A tyrosine on one strand of the target, a 2'-5' RNA ligase from Comamonadaceae, lay against two phenylalanines of the starting nanobody, one in CDR1 and one in CDR3. All structures and changes in binding described here came from prediction, not experiment.

Target: MAARRQLLIGLFPTREVQAKIETHRKEWLWPRGCSFPPLERLHLTLQYLDDQQEDAEQRLRAALAEVSTQPLELTLDRSCTWPNNVSVMQLSEHEGLRRLQRDITHVLLRAGFPLLVHVWTPHITIARHSEHAAGPTLRTPIRWTATEFRLVRSHFTSPFRHELLGSYPLH

Starting nanobody: QVQLVESGGGLVQAGGSLRLSCAASGITSFIYSMAWYRQDPGKQRALVARIDLFDNTYYDDSVKGRFTISRDNAKNTVHLQMNSLKPEDTAVYYCNANVDFLPDGYWGQGTQVTVSS

Predicted complex (target, then binder):
């Protein structure tokens, strides 16, 4: 198949949070044919873009560097399978997270990047093709201190891989 | 914004064949899998077949060996070849395109398949 590449701006959980998500994911009864993102690829997407040429990528990095937001104290408090058969961790409401997503969107639009996503529901994908999967109630909320967001190129190859393009500390 | 246009449904005798097609247009670069679902009156849509970006396929047990999902080399169209059709295959068939950021994904309008005895 033709290789496809995309850009992802997102929050990547720490190793401690990844381990807690994995413990919960192992408690599910998964149907056959599921695919599971490896722990290092678990993330909360803030924005997607098509891949960019080098000059536009430099402009993109400069725009993202303008974002100024304090570290976020996030809580993963539930999980479910969406109608599109993607199983997700969901978050409690967090205004700082919504503001971060809006600020990223604003700087990208101002820098001239067309955005592809107009509706945003914060989540972490833990399984795909998980038809009718249901997991147990998450008894202990998973707390996550997010201290940076990342710009990542996704390579839709076999195997799939992420390429880190930039990290942007939250202050 | 993805639009899905289905075609190829209709009336066919038992034992016959149909080929359903689903053409995707718009911003298709974020689609990671496409699928055919069927819907019986009063029931939820049920997965019939799925194909992903790497040509991995999945089939419901009731259609294995009779139905084949494929992608066109032009990569914006998926097909469902339906062979050895049975009256039980009568349903509205929907094309679905999956993306991570939209919980419902994108759906076509549906196409009726009717298999007469």
């Amino acid at each position: 198949m033709a290789a496809r590449r995309q850009l992802l701006i997102g929050l990547f959980p720490t190793r401690e949070v990844q381990a807690k998500i994995e413990t919960h994911r192992k408690e599910w009864l998964w149907p056959r044919g599921c695919s599971f993102p490896p722990l290092e690829r678990l993330h909360l997407t803030l924005q997607y873009l098509d891949d960019q040429q080098e000059d536009a990528e430099q402009r993109l990095r400069a725009a993202l560097a303008e974002v100024s937001t304090q570290p976020l104290e996030l809580t993963l408090d539930r999980s479910c399978t969406w109608p599109n058969n993607v199983s997700v961790m969901q978050l409690s409401e967090h205004e700082g997270l919504r503001r971060l997503q809006r600020d990223i969107t604003h700087v990208l639009l101002r820098a001239g990047f067309p955005l592809l996503v107009h509706v945003w529901t914060p989540h972490i994908t833990i399984a795909r093709h998980s038809e009718h999967a249901a997991g147990p109630t998450l008894r202990t909320p998973i707390r996550w201190t997010a201290t940076e967001f990342r710009l990542v190129r996704s390579h839709f190859t076999s195997p799939f891989r992420h390429e880190l393009l930039g990290s942007y500390p939250l202050h | 914004q993805v639009q899905l246009v289905e075609s190829g449904g209709g009336l066919v005798q038992a034992g016959g064949s149909l080929r359903l097609s689903c053409a995707a247009s718009g911003i298709t670069s974020f689609i990671y899998s496409m699928a055919w679902y069927r819907q019986d009156p009063g029931k939820q849509r049920a997965l019939v077949a799925r194909i992903d970006l790497f040509d991995n396929t999945y089939y419901d047990d009731s259609v294995k060996g009779r139905f084949t999902i494929s992608r066109d080399n032009a990569k914006n169209t998926v097909h469902l070849q339906m062979n050895s059709l049975k009256p039980e295959d009568t349903a509205v068939y929907y094309c679905n395109a999956n993306v991570d950021f939209l919980p419902d994904g994108y759906w076509g309008q549906g196409t009726q398949v009717t298999v007469s005895s």

Numbering is sequential along each chain, with no antibody scheme. Mutations are always in the nanobody, and the starting design was the first lead.

## Tyr32→Gly and Phe101→Ala

Tyr32 in CDR1 rested on target Arg128, and Phe101 in CDR3 on target Tyr48 and Val117. The calculation disfavored this mutant. Gly32 held no steady contact and Ala101 only grazed the surface, so either missing ring could have been responsible.

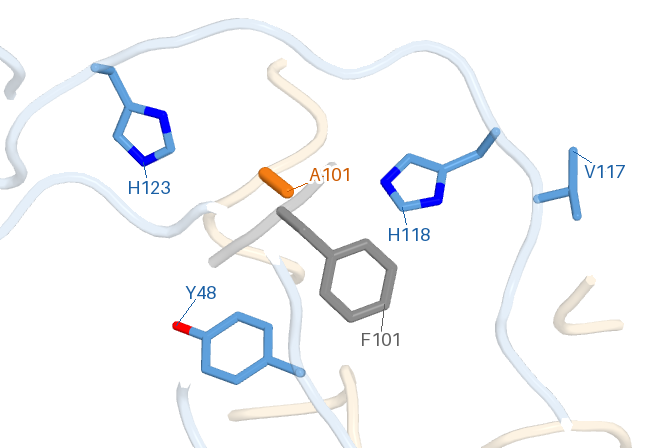
Phe101→Ala near target Tyr48, Val117 and His123, with the old side chain gray, the new one orange and target residues blue. Here and below, any dashes link polar atoms that lie close in one sampled model; only those that persist from model to model count as bonds in the text.

## Phe30→Gln and Pro103→Tyr

Phe30 in CDR1 lay against target Gln6, Tyr48, Leu49 and Leu116. Pro103 in CDR3 touched target Trp82 and hydrogen-bonded through its backbone to target Asn84. The pair was predicted to destabilize the complex greatly. No reliable binding arrangement emerged, leaving the cause unresolved.

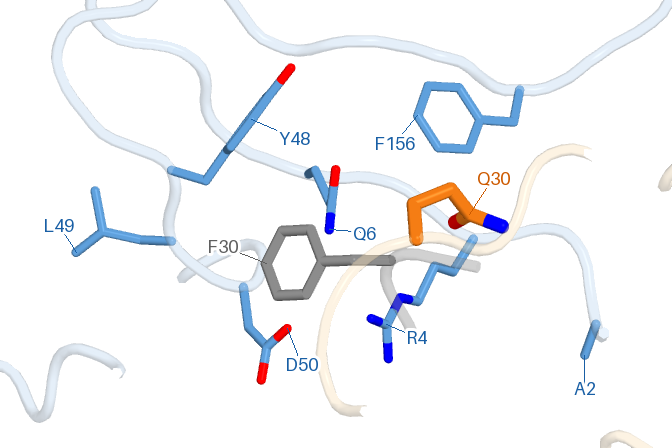
Phe30→Gln near target Gln6, Tyr48 and Leu49.

## Phe30→Thr and Ile31→Leu

Phe30 was replaced again, along with Ile31, whose backbone bonded to target Arg4. This mutant was strongly disfavored by the calculation and could not be placed with confidence. Threonine may have been too small for the phenylalanine's patch, though its effect was not separated from the leucine's.

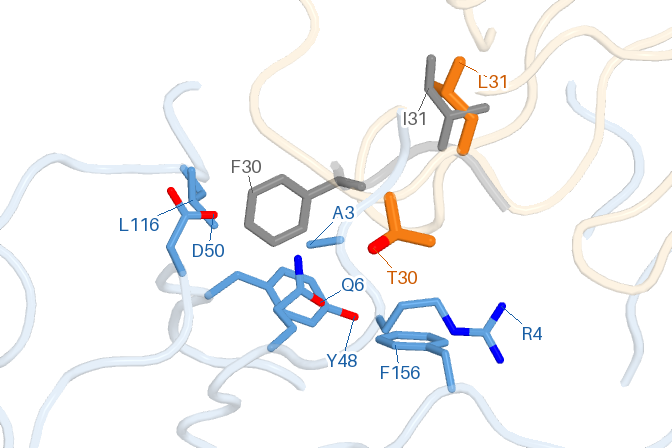
Phe30→Thr and Ile31→Leu near target Arg4, Tyr48 and Leu116.

## Pro103→Gly

Here only the proline beside target Trp82 and Asn84 changed. A large destabilization was predicted, with no dependable pose. Proline restricts the backbone while glycine frees it, so the ring probably both covered Trp82 and held CDR3 in shape for bonding to Asn84.

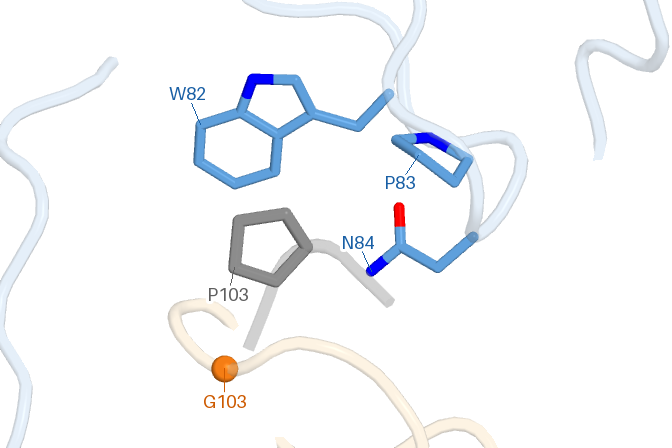
Pro103→Gly laid onto the earlier design's pose, near target Trp82, Pro83 and Asn84.

## Phe30→Trp and Asp104→Glu

Phe30 occupied the patch around target Tyr48, while Asp104 in CDR3 only brushed target Pro83 and Asn84. The calculation strongly favored the mutant, which became the current lead. Trp30 kept the phenylalanine's partners, and Glu104 remained peripheral. The larger ring plausibly filled the patch better, although neither mutation was tested alone.

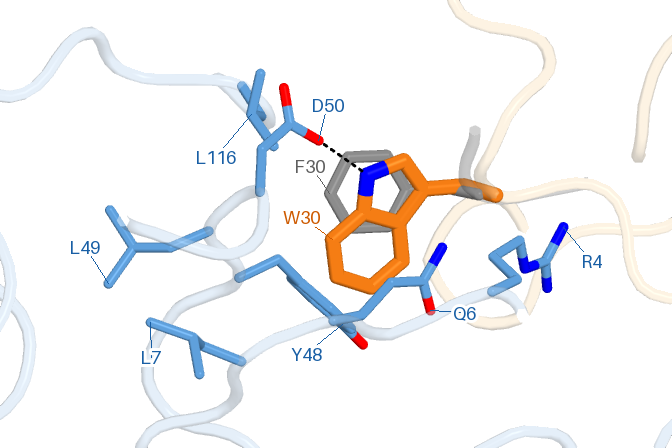
Phe30→Trp near target Gln6, Tyr48, Leu49 and Leu116.

## Trp30→Leu and Phe54→Gln

Trp30 covered that same patch, and Phe54 in CDR2 lay on target Phe156 and Thr157. Together the mutations were predicted to destabilize the complex severely. Gln54 retained both partners and bonded to the Thr157 backbone, but Leu30 merely skimmed target Gln6 and Leu116. Lost packing at position 30 was therefore the likelier cause.

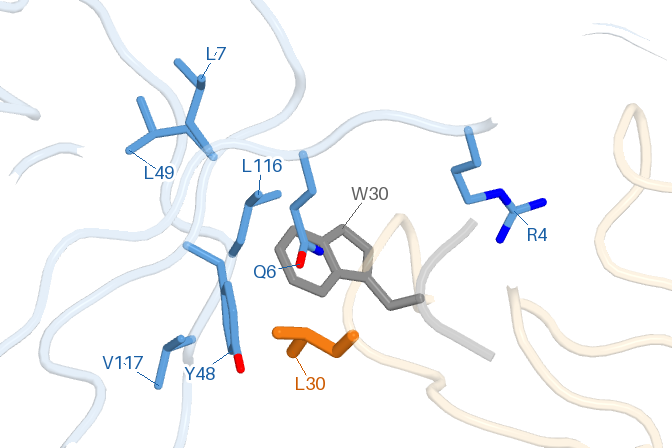
Trp30→Leu near target Gln6, Tyr48 and Leu116.

## Phe54→Arg and Tyr58→Trp

Of these CDR2 residues, Phe54 touched target Phe156 and Thr157, while Tyr58 had no consistent partner. The mutant was heavily disfavored by the calculation. Arg54 bonded to target Ser158 but gave up the packing, and Trp58 found no steady contact. An exposed hydrogen bond may have been poor compensation for ring-against-ring contact.

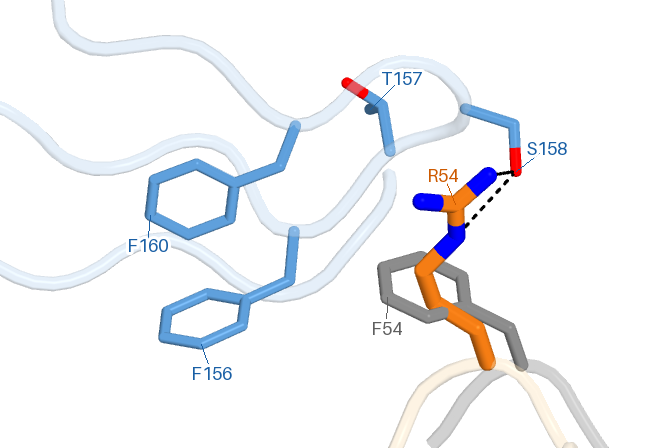
Phe54→Arg near target Phe156, Thr157 and Ser158.

## Thr28→Val and Leu53→Ser

Thr28 in CDR1 made slight contact with target Arg4, and Leu53 in CDR2 leaned on target Arg4 and Phe156. These mutations were predicted to stabilize the complex, and both entered the current lead. Ser53 touched little, but Val28, Ser29 and Ile31 formed backbone hydrogen bonds with target Met1, Ala3 and Ala2, respectively. The smaller serine may have made room for the target's N-terminus to settle along CDR1.

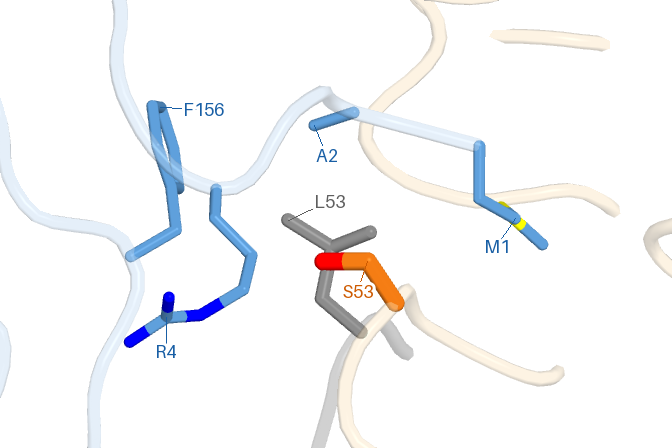
Leu53→Ser near target Met1, Ala2, Arg4 and Phe156.

## Asp52→Tyr

Asp52 in CDR2 scarcely reached target Met1. Its replacement was strongly disfavored by the calculation, and no trustworthy pose was found. So faint a contact did not explain the result; the bulky ring may have crowded the interface or distorted CDR2.

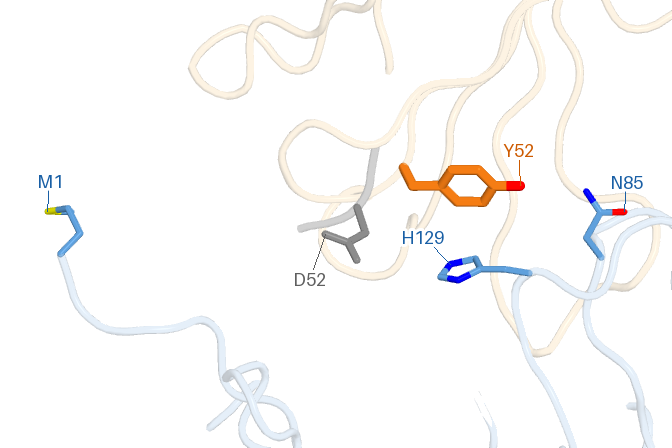
Asp52→Tyr near target Met1, Asn85 and His129.

## Phe101→Gly

This mutation alone removed the ring lying on target Tyr48 and Val117. It was predicted to destabilize the complex greatly. Gly101 made only glancing contacts, the nanobody shifted, and Val28 and Ser29 lost their backbone bonds to the target's N-terminus. Phe101 thus appeared to help position the whole binder.

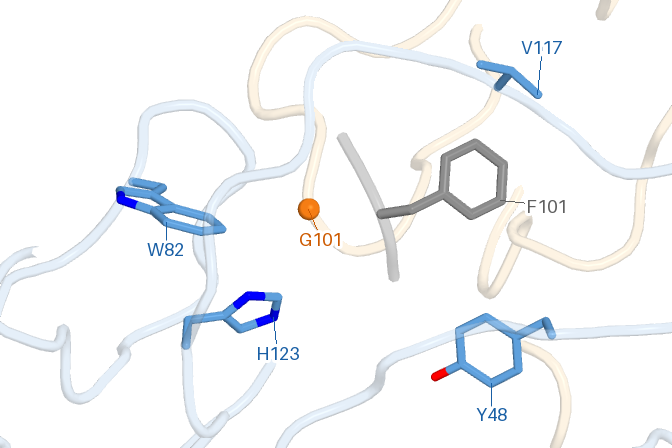
Phe101→Gly near target Tyr48, Trp82 and Val117.

## Tyr32→Asn and Phe101→Ser

Tyr32 lay along target Arg128, and Phe101 against target Tyr48 and Val117. The calculation disfavored the pair by a wide margin. Asn32 kept contact with Arg128 and added a hydrogen bond, but Ser101 hardly engaged the target and the pose moved. The resemblance to Phe101→Gly suggested that the missing phenylalanine mattered most.

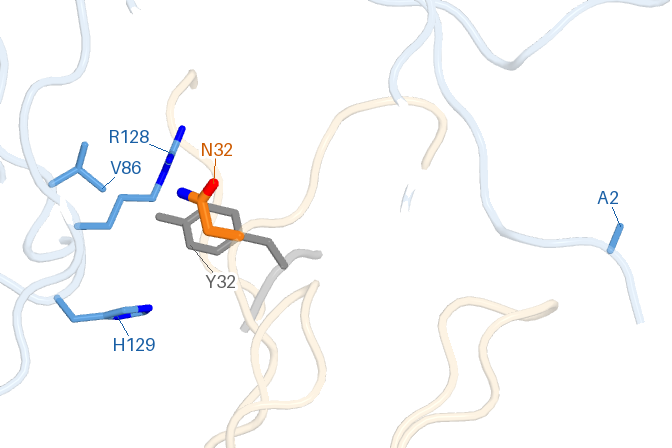
Tyr32→Asn near target Val86, Arg128 and His129.

## Gly105→Ala

Gly105 in CDR3 sat at the fringe of target Asn84. Adding a methyl group was predicted to stabilize the complex, and this mutant became the current lead. Ala105 packed against target Pro83, while Tyr32 gained backbone partners in target Asn84 and Asn85. Alanine probably supplied a small nonpolar contact and stiffened the loop.

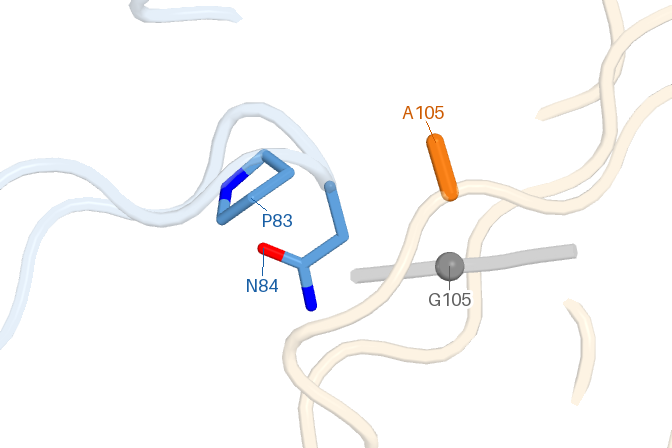
Gly105→Ala near target Pro83 and Asn84.

## Trp30→Tyr and Phe101→Gly

Both residues flanked target Tyr48, and Trp30 now also bonded to target Asp50. A large destabilization was predicted. Tyr30 bonded to the backbone of target Tyr48 and Leu49 but no longer packed on Leu49 or Leu116, and Gly101 touched little. Because Phe101→Gly had been strongly disfavored alone, this said little about tyrosine itself.

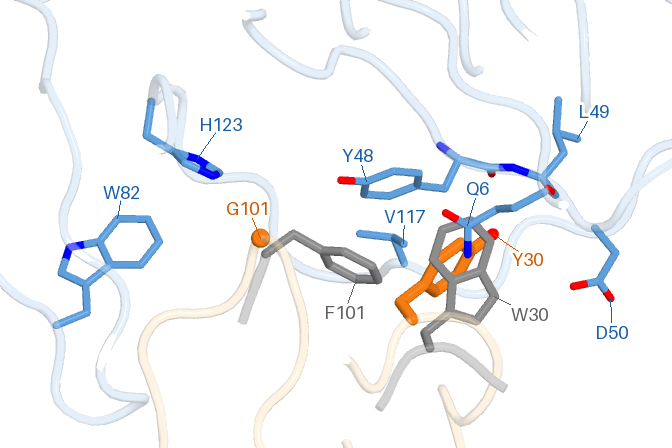
Trp30→Tyr and Phe101→Gly near target Tyr48, Leu49, Asp50 and Val117.

## Tyr32→Phe and Phe101→Gly

Tyr32 bonded to the backbone of target Asn84 and Asn85 and rested on target Val86, Arg128 and His129; Phe101 still covered target Tyr48 and Val117. The mutant was disfavored by the calculation. Phe32 preserved the packing but, lacking a hydroxyl, lost the bonds. Gly101 again made only faint contacts and could have accounted for the outcome.

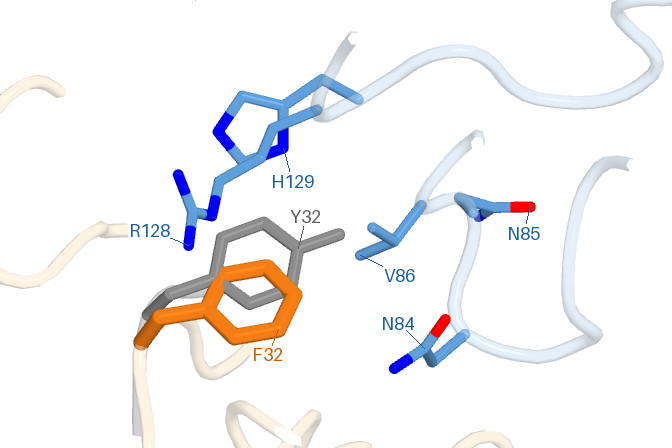
Tyr32→Phe near target Asn84, Asn85, Arg128 and His129.

## Ser53→Thr and Phe101→Tyr

Ser53 lightly touched target Met1, while Phe101 spanned target Tyr48 and Val117. These conservative mutations were predicted to destabilize the complex. Thr53 only grazed target Phe156, and Tyr101 kept Tyr48 but lost Val117. The added hydroxyl may have suited this nonpolar spot poorly, though threonine could also have contributed.

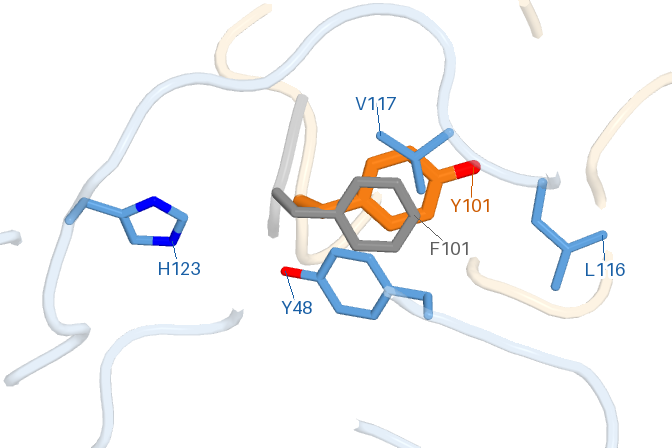
Phe101→Tyr near target Tyr48, Val117 and His123.

## Ser53→Arg and Asp55→Gly

Ser53 had only its faint contact with target Met1, and nearby Asp55 had no steady partner. The calculation favored this mutant, making it the current lead. Arg53 packed on target Ala2 and Phe156 and bonded to target Gln6 and the Ala3 backbone. Tyr58 also engaged target Arg32 and Gly33, although Tyr32 lost its bonds to target Asn84 and Asn85. Arginine's long, polar-tipped chain seemed to reach partners that serine and threonine could not. Gly55 still held no steady contact but may have eased the CDR2 turn.

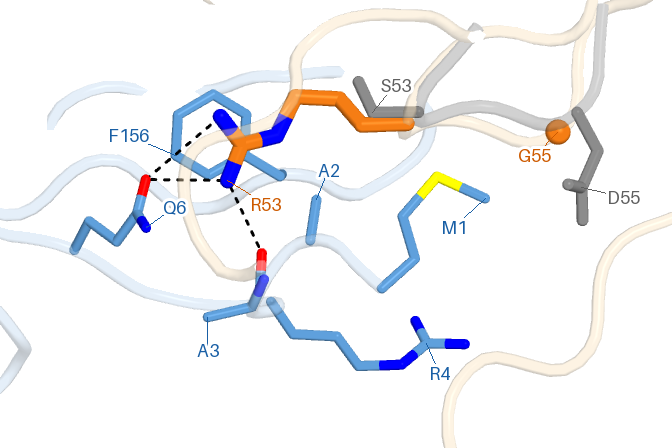
Ser53→Arg and Asp55→Gly near target Ala2, Ala3, Gln6 and Phe156.

## The resulting design

That last mutant was the best overall, strongly favored over the start by the calculation, and its interface was predicted with confidence. It carried Thr28→Val, Phe30→Trp, Leu53→Arg, Asp55→Gly, Asp104→Glu and Gly105→Ala.

Final nanobody: QVQLVESGGGLVQAGGSLRLSCAASGIVSWIYSMAWYRQDPGKQRALVARIDRFGNTYYDDSVKGRFTISRDNAKNTVHLQMNSLKPEDTAVYYCNANVDFLPEAYWGQGTQVTVSS

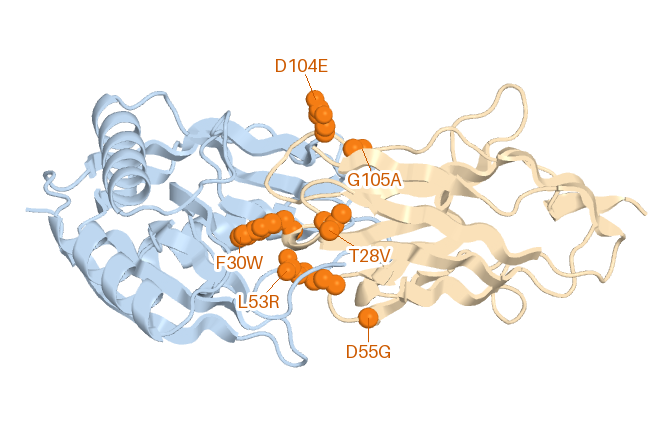
The whole final complex, with the target pale blue, the nanobody pale orange and side chains that differ from the start as orange spheres.

## What this target wants

The predictions favored large aromatic side chains around target Tyr48: tryptophan at binder position 30, reaching target Leu49, Leu116 and Asp50, and phenylalanine at 101, reaching target Val117. In CDR3 they also favored proline at 103 against target Trp82, with the loop backbone bonded to target Asn84, and alanine over glycine at 105.

In CDR2, the favored design placed phenylalanine at 54 on target Phe156, Thr157 and Phe160, and arginine at 53 toward the target's N-terminus. Binder Tyr32 and Asp100 met target Arg128 through packing and a salt bridge, although neither was mutated alone.

The clearest things to avoid, by these predictions, were glycine at 101 or 103 and tyrosine at 52. Mutants with smaller or more polar residues at 30, 54 or 101 were also disfavored, even when they gained hydrogen bonds, though most carried a second mutation.